The target is an (S)-ureidoglycine aminohydrolase cupin domain-containing protein from Oceanospirillales.

Target sequence: MSSTKIIDFKKSTVSPAVSVVDAERRISGAPEQSLQNIYAAESQKLLSGTWSSEIGKWSVDYSHRHEFCYLVHGHIVLTDEDGEESTFKAGDAFVIPVGFKGSWEVIEPVTKYYVIYNTP

Starting nanobody, numbered sequentially along the chain: EVQLVESGGGLVQAGGSLRLSCVASGITSMDFLLAWYRQPPGNERDWVATILNDSTSYADSVKGRFTVSRDNAKNTLYLQMNSLEPEDTATYYCWDLLRDIWGQGTLVTVSS

In silico complex, binder last:
């Protein structure tokens, strides 16, 4: 039986998936986004990796997951359904709990580390 | 509107095969992490298979019998299920990690 090993994001060979935000969700711009899901455990309930986005704004609906985010670079604003804004910059951490609906806005190109707890 | 729609379920004898499809509409790309889950009657949804880019992974219970694949030109995710067992009976769902959306499911019943 081999021992469990640390997963170092810097050494990951996972190729990033790249896409542009879907037109139906765009509020401004057409930001290109990149996702590198590096770790998956607990029958895909626990997911972790990196994500980045160019400048833009789009709608979101977190109906089946909690997400921890740590911003490595960039500047974003999250706005909820009541219009309340939360601003985060590089070095900030936050959680988007299940049930959050609103928008993501990228003011300066952003990179985040994430951990997702998936509640299917 | 972005939607995932599963199809291809049905009744099959043990040892048989089925191919499920999950068609995505309203999206620009299926390049992100996509997965199949299943919900046996009276149970929680269980992970079955994942594809990210060209990398695939499978739950131990289906490894060697199921194959996940996709056709980006058709925005379709597939699950080829071979050597089906009664324990594979479930409603099968597809899931898109980036968008956190699920399909409505397609029922697979494997008779003994």
């Amino acid at each position: 039986m081999s021992s469990t090993k640390i997963i170092d994001f810097k050494k990951s060979t996972v190729s990033p998936a790249v896409s542009v935000v879907d037109a139906e969700r765009r509020i401004s711009g057409a930001p290109e986004q990149s996702l590198q899901n590096i770790y998956a455990a607990e029958s895909q309930k626990l997911l972790s990796g990196t994500w980045s986005s160019e400048i833009g704004k789009w709608s979101v609906d977190y109906s089946h997951r909690h997400e921890f985010c740590y911003l490595v670079h960039g500047h974003i604003v999250l706005t909820d359904e009541d219009g309340e804004e939360s601003t985060f910059k590089a070095g900030d951490a936050f959680v988007i709990p299940v049930g959050f609906k609103g928008s993501w806005e990228v003011i300066e190109p952003v990179t985040k580390y994430y951990v997702i707890y998936n509640t299917p | 509107e972005v939607q995932l729609v599963e199809s291809g379920g049905g009744l099959v004898q043990a040892g048989g095969s089925l191919r499920l499809s999950c068609v995505a509409s309203g999206i620009t790309s299926m390049d992100f992490l996509l997965a199949w889950y299943r919900q046996p009657p009276g149970n929680e949804r269980d992970w079955v298979a994942t594809i990210l880019n060209d990398s695939t992974s499978y739950a131990d219970s289906v490894k060697g019998r199921f194959t996940v694949s996709r056709d980006n030109a058709k925005n379709t995710l597939y699950l080829q299920m071979n050597s089906l067992e009664p324990e594979d009976t479930a409603t099968y769902y597809c899931w898109d990690l980036l968008r956190d959306i699920w399909g409505q499911g397609t029922l697979v019943t494997v008779s003994s």

All structures and outcomes here come from computational prediction, not from measurements of binding.

What does the mutation D100V do? In the starting nanobody, the first reference, CDR3 residue D100 hydrogen-bonds to the backbone of target S63 and H64 and rests against target R65.

Result: Computed binding goes down sharply, and the candidate cannot be placed reliably on the target. Valine has no side-chain oxygens to accept hydrogen bonds, so it probably gives up an anchor on the target backbone.

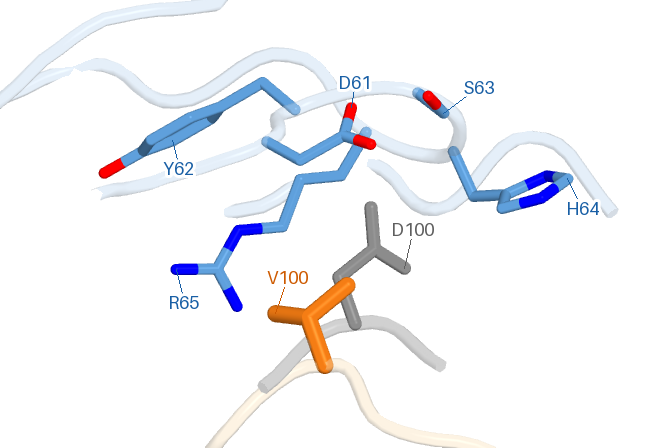
D100V beside target residues D61 to R65, with the old side chain in gray, the new one in orange and the target's residues in blue. Throughout, dashed lines are the polar contacts of just the one model drawn; the text follows the consensus of the predictions, so the two can differ.

How does W95Y fare? The binder's W95, in CDR3, packs against target L47 and N118.

Result: This candidate is expected to be a weaker binder, with an uncertain position on the target. Tyrosine is still aromatic, but its smaller ring may cover this patch less well or give the binder's own loop less support.

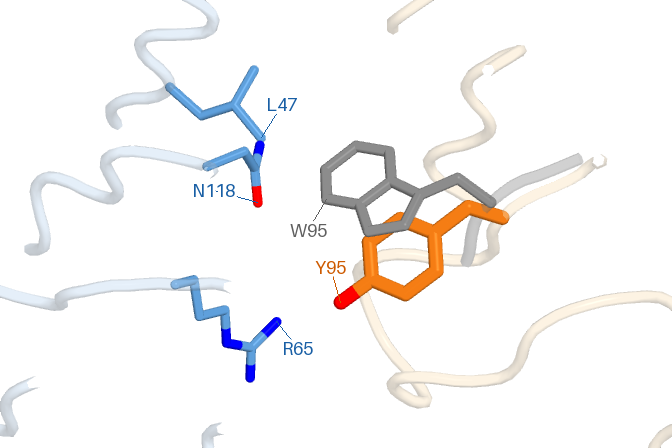
W95Y with target L47, R65 and N118.

What happens with S29H+F32W+N53Y+D100L? In CDR1, S29 grazes target V18 and S19, while F32 lies against target A17, V18, S19 and L35. N53, in CDR2, hydrogen-bonds to the backbone of target S15, and D100 to that of target S63 and H64.

Result: The set is expected to reduce affinity greatly, and no dependable complex emerges. Leucine, like valine, cannot replace the aspartate's hydrogen bonds, though the other three mutations may add to the loss.

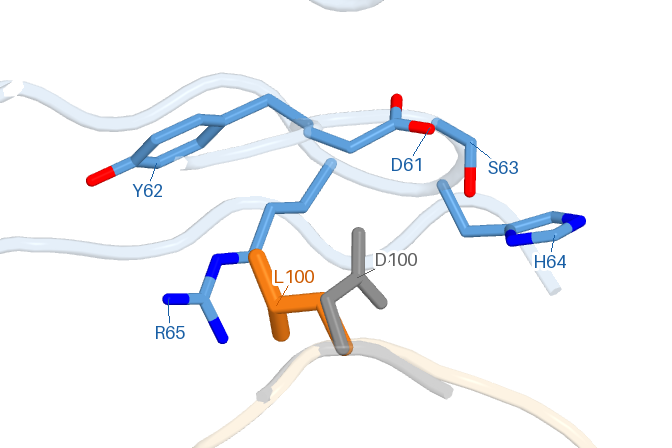
D100L near target D61 to R65, with the candidate laid onto the reference pose.

And F32T+L33K+L98W+D100F? Binder F32 covers the target patch around A17 and L35, and L33 brushes target N37. L98 lightly touches target Q33, W51 and R65, and D100 holds the target's S63 and H64 backbone.

Result: Computed binding falls steeply, leaving the binding geometry unresolved. Removing both an aromatic contact and a polar anchor is a plausible cause, but the four effects cannot be separated.

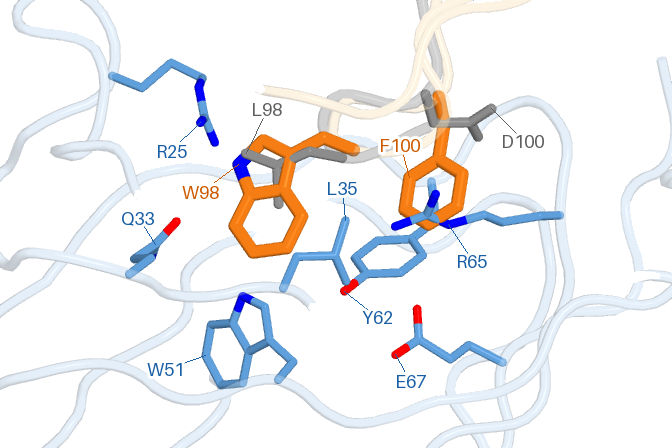
L98W+D100F among target residues including R25, W51, Y62 and R65, overlaid on the reference pose.

What follows from T28P+F32H+L33V+T50I? Binder T28 hydrogen-bonds to target S19 and the backbone of target V20, and F32 packs nearby. L33 and the CDR2 residue T50 make only glancing contact with target N37 and Q44, respectively.

Result: A much weaker binder is expected, and the model settles on no clear placement. Proline removes the threonine hydroxyl and histidine makes position 32 more polar, either of which could loosen CDR1.

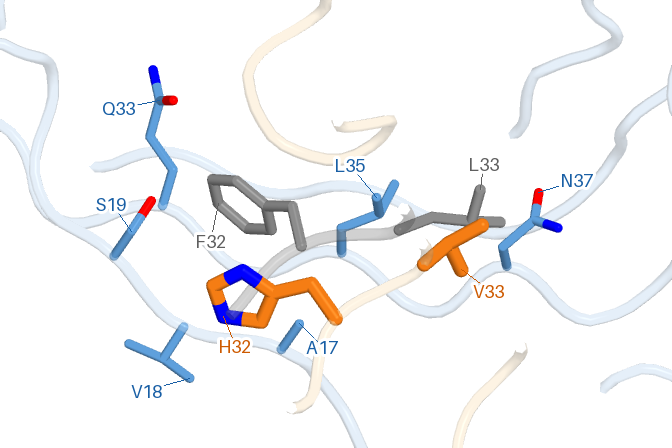
F32H+L33V with target A17, V18, S19, L35 and N37.

How does T50L compare with the reference? The binder's T50 only just reaches target Q44.

Result: The mutation is expected to reduce affinity, and the predicted docking is unreliable. So faint a contact does not explain the loss. A larger, nonpolar side chain may fit poorly beside the glutamine or within the nanobody itself.

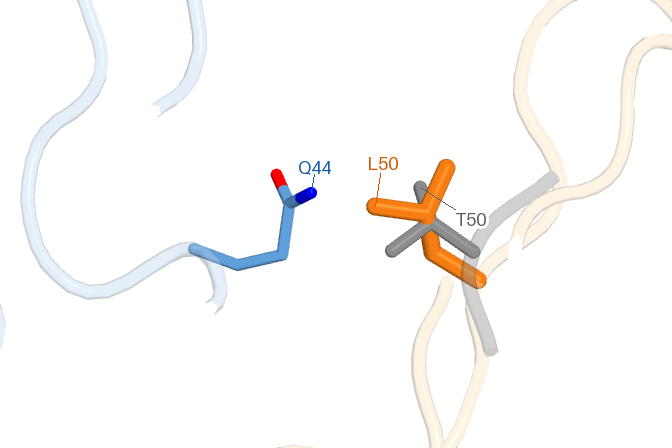
T50L next to target Q44.

What is the effect of S29P? Binder S29 sits at the edge of the interface, skimming target V18 and S19.

Result: Computed binding goes down, with no trustworthy pose to inspect. Proline restricts the backbone and lacks an amide hydrogen, so it may distort the loop that carries binder T28 and F32.

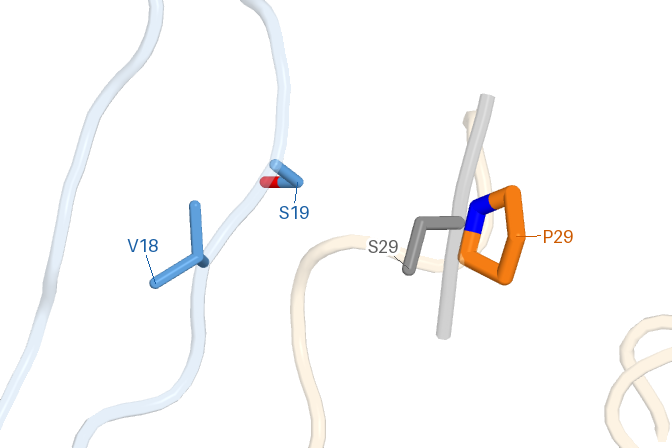
S29P beside target V18 and S19.

What about I27P+F32Y+L52N+N53R? Binder I27 and L52 lightly touch target D22 and N37, respectively. F32 packs against target A17 to S19 and L35, and N53 bonds to the target's S15 backbone.

Result: The candidate is expected to bind more weakly, and its orientation is left in doubt. Another proline in CDR1, a hydroxyl on the ring at 32 or the more polar CDR2 could each contribute.

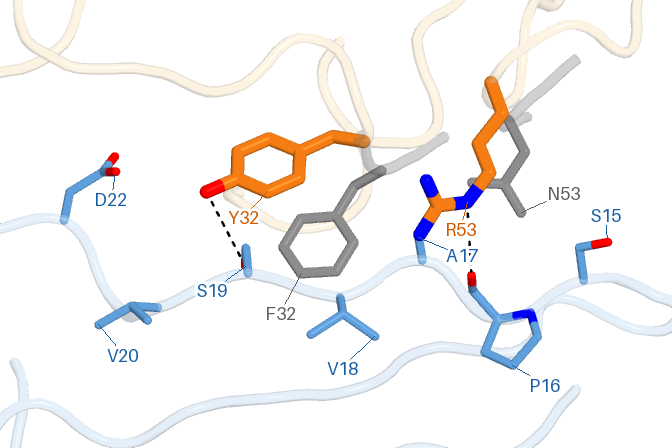
F32Y+N53R along target S15 to V20 and D22.

Where does M30F+D31S+L97M+D100E lead? Binder M30 has no lasting target contact, and D31 grazes target A17. L97 packs against target L35, N37 and L47 and makes a backbone hydrogen bond to target R65, while D100 bonds to the target's S63 and H64.

Result: Predicted affinity drops a long way, and no convincing complex forms. Glutamate keeps the charge at 100 but reaches one carbon farther, which might misplace the hydrogen bonds. With three accompanying mutations, that remains a guess.

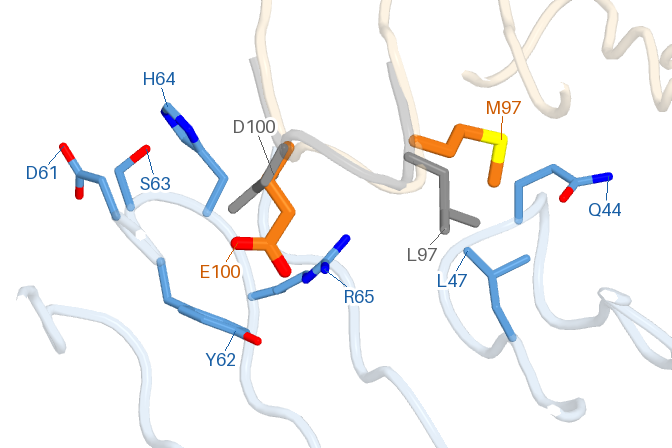
L97M+D100E near target L47 and D61 to R65, superimposed on the reference pose.

How does I27Y+S29Y+T50V+L97F perform? Binder I27, S29 and T50 have marginal contacts, with target D22, V18 and S19, and Q44 in turn. L97 is more firmly engaged, against target L35, N37 and L47.

Result: These mutations are expected to reduce affinity substantially, and the pose is undetermined. Positions 29 and 50 have each lost predicted affinity when mutated alone, so they are suspects here. The candidate says little about L97F by itself.

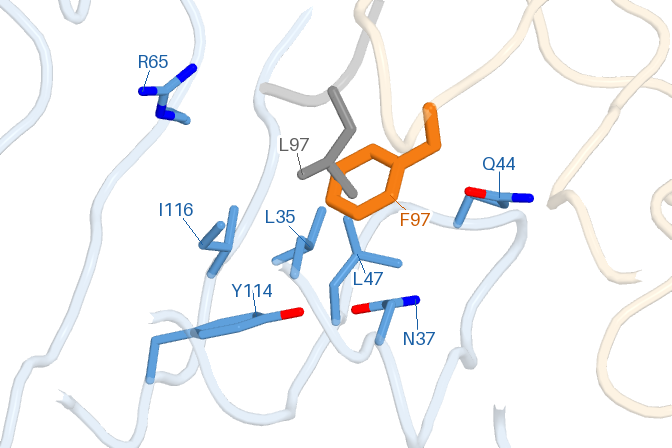
L97F with target residues including L35, N37, L47 and I116.

What does L33F+L34M+L97F+L98N do? Binder L33 brushes target N37, and L34 makes no steady target contact. L97 packs against target L35, N37 and L47, while L98 skims target Q33, W51 and R65.

Result: This is expected to be a far stronger binder, and it becomes the reference with all four mutations. F33 packs against target L35 and N37. F97 packs against target L35 and I116 and keeps the backbone hydrogen bond to R65. M34 stays off the target, and N98 only grazes target R25 and R65.

The nanobody also shifts. Its I27 now packs against target E24, and its T28 hydrogen-bonds to E24 instead of S19, while its V2 loses contact with target D22 and E24. Two new rings around the hydrophobic target L35 offer a likely explanation, although no mutation is isolated. L97F also appeared in the previous candidate, so its companions evidently matter.

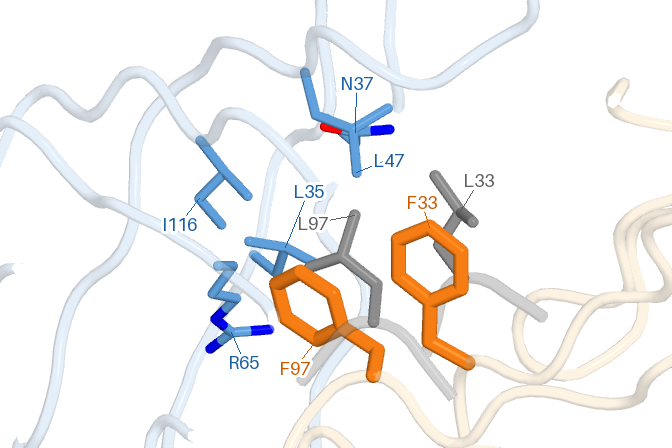
L33F+L97F with target L35, N37, L47, R65 and I116.

How does D100V fare in this reference? Binder D100 hydrogen-bonds to the backbone of target S63 and H64, bonds to H64 through its own backbone as well, and packs against H64 and R65.

Result: Computed binding again goes down sharply, without a credible pose. The same single mutation is costly in two backgrounds, which suggests that the added aromatic packing cannot substitute for this polar anchor.

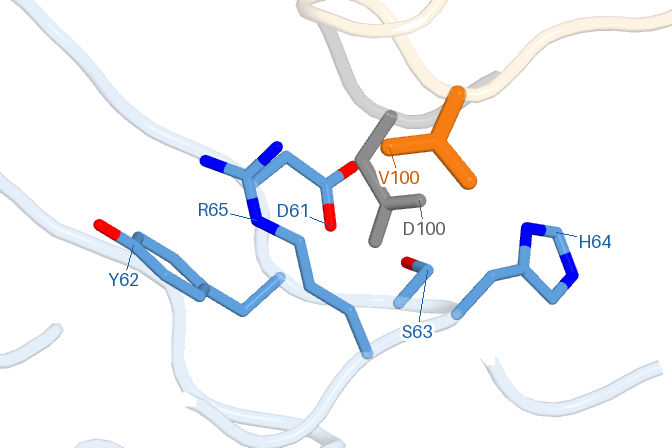
D100V beside target D61 to R65.

What happens with L52G? In the current reference, binder L52 packs against target A17.

Result: The mutation is expected to reduce affinity markedly. G52 makes no stable target contact, the pose shifts, and binder I27 and T28 lose their hold on target E24. The leucine probably props the nanobody in place, and glycine may also make CDR2 more flexible.

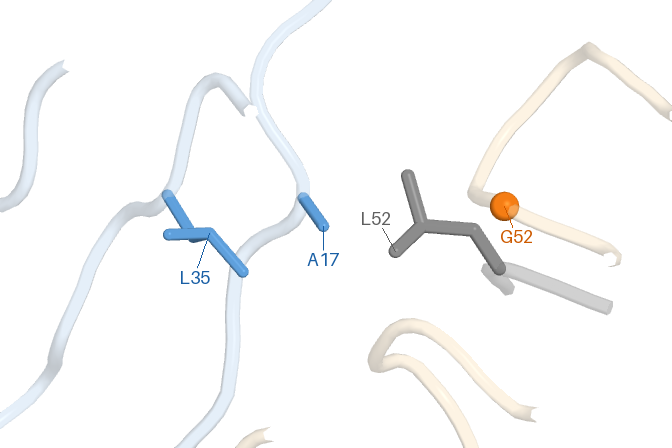
L52G with target A17 and L35.

And M30L? The binder's M30, in CDR1, has no persistent contact with the target.

Result: The mutation is expected to enhance affinity, and it is carried into the new reference. L30 does not engage the target either, so contacts do not account for the gain. Leucine might help settle the loop that presents binder F32 and F33.

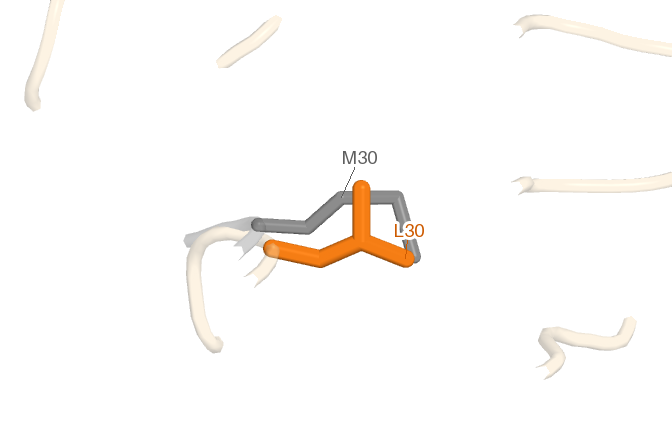
M30L, with no target residue close enough to be drawn.

What comes of I27F+F33Q+F97L+D100Y? Binder I27 now only grazes target E24. F33 and F97 share target L35, also reaching target N37 and I116, respectively. D100 packs against target Y62, H64 and R65 and hydrogen-bonds to S63 and H64.

Result: Computed binding goes down heavily, and the complex is poorly defined. Two rings and the aspartate disappear together, probably weakening both the hydrophobic patch and the polar anchor.

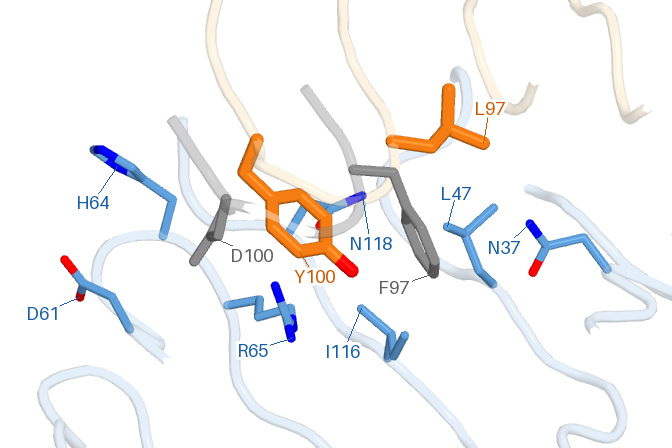
F97L+D100Y with target residues including L47, H64, R65 and I116.

How does L30F+F33G+N98L+D100Q compare? Binder L30 lies off the target, F33 packs against target L35 and N37, and N98 brushes target S19 and R25. D100 grips the target's Y62 to R65 segment.

Result: A considerably weaker binder is expected, with no secure placement. Glycine removes the packing at 33, and glutamine is longer than aspartate and uncharged. Both are plausible causes, though neither is tested alone.

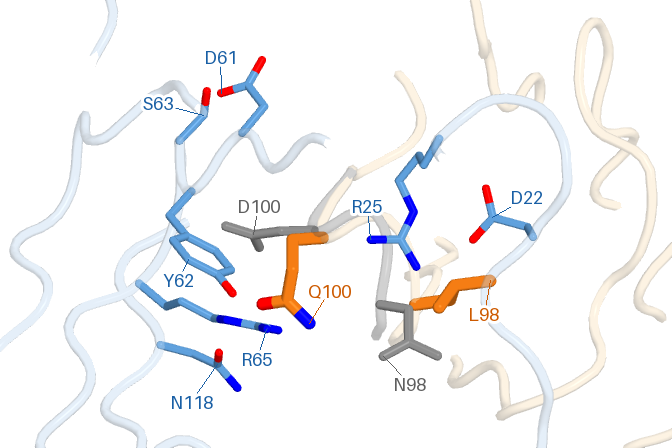
N98L+D100Q near target R25, Y62, S63 and R65, laid onto the reference pose.

The best design overall is the M30L candidate, which carries M30L+L33F+L34M+L97F+L98N relative to the start. It is expected to be a much stronger binder than the starting nanobody, and its interface is predicted with confidence.

Final sequence: EVQLVESGGGLVQAGGSLRLSCVASGITSLDFFMAWYRQPPGNERDWVATILNDSTSYADSVKGRFTVSRDNAKNTLYLQMNSLEPEDTATYYCWDFNRDIWGQGTLVTVSS

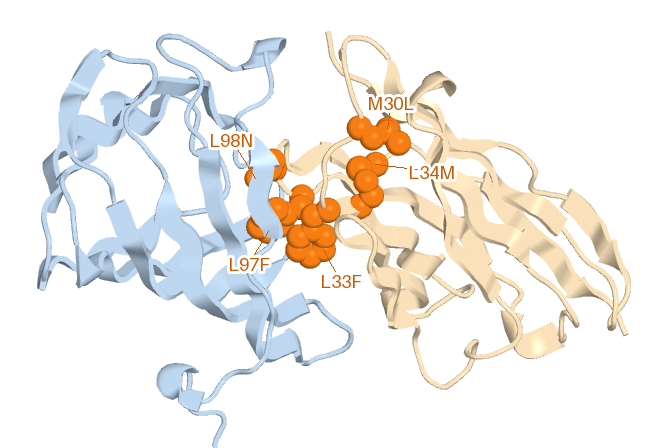
The whole final complex, with the target in pale blue, the binder in pale orange and side chains that differ from the start as orange spheres.

So what does this target want from a binder? The predictions favor aromatic packing around target L35, supplied by binder F32, F33 and F97, with a hydrophobic side chain such as L52 against target A17. They also favor aspartate at binder position 100, where a short acidic side chain can hydrogen-bond to the target's S63 and H64 backbone. Every candidate that replaces it loses much of its computed binding, although only valine is tested alone. Leucine is preferred to methionine at binder position 30, apparently for an indirect reason.

Other contacts in the final model are never tested by mutation. Binder R99 forms a salt bridge with target D22, despite the like charge of target R25 nearby. In the binder's framework, Y37 meets target Q44, W47 meets S43 and Q44, R45 meets P120, and W102 meets H64 and P120.

The predictions argue against replacing binder D100 or stripping the side chain from L52 and, in the starting background, against S29P, T50L and W95Y. They also favor caution at positions that scarcely touch the target, since changes there can move computed binding in either direction.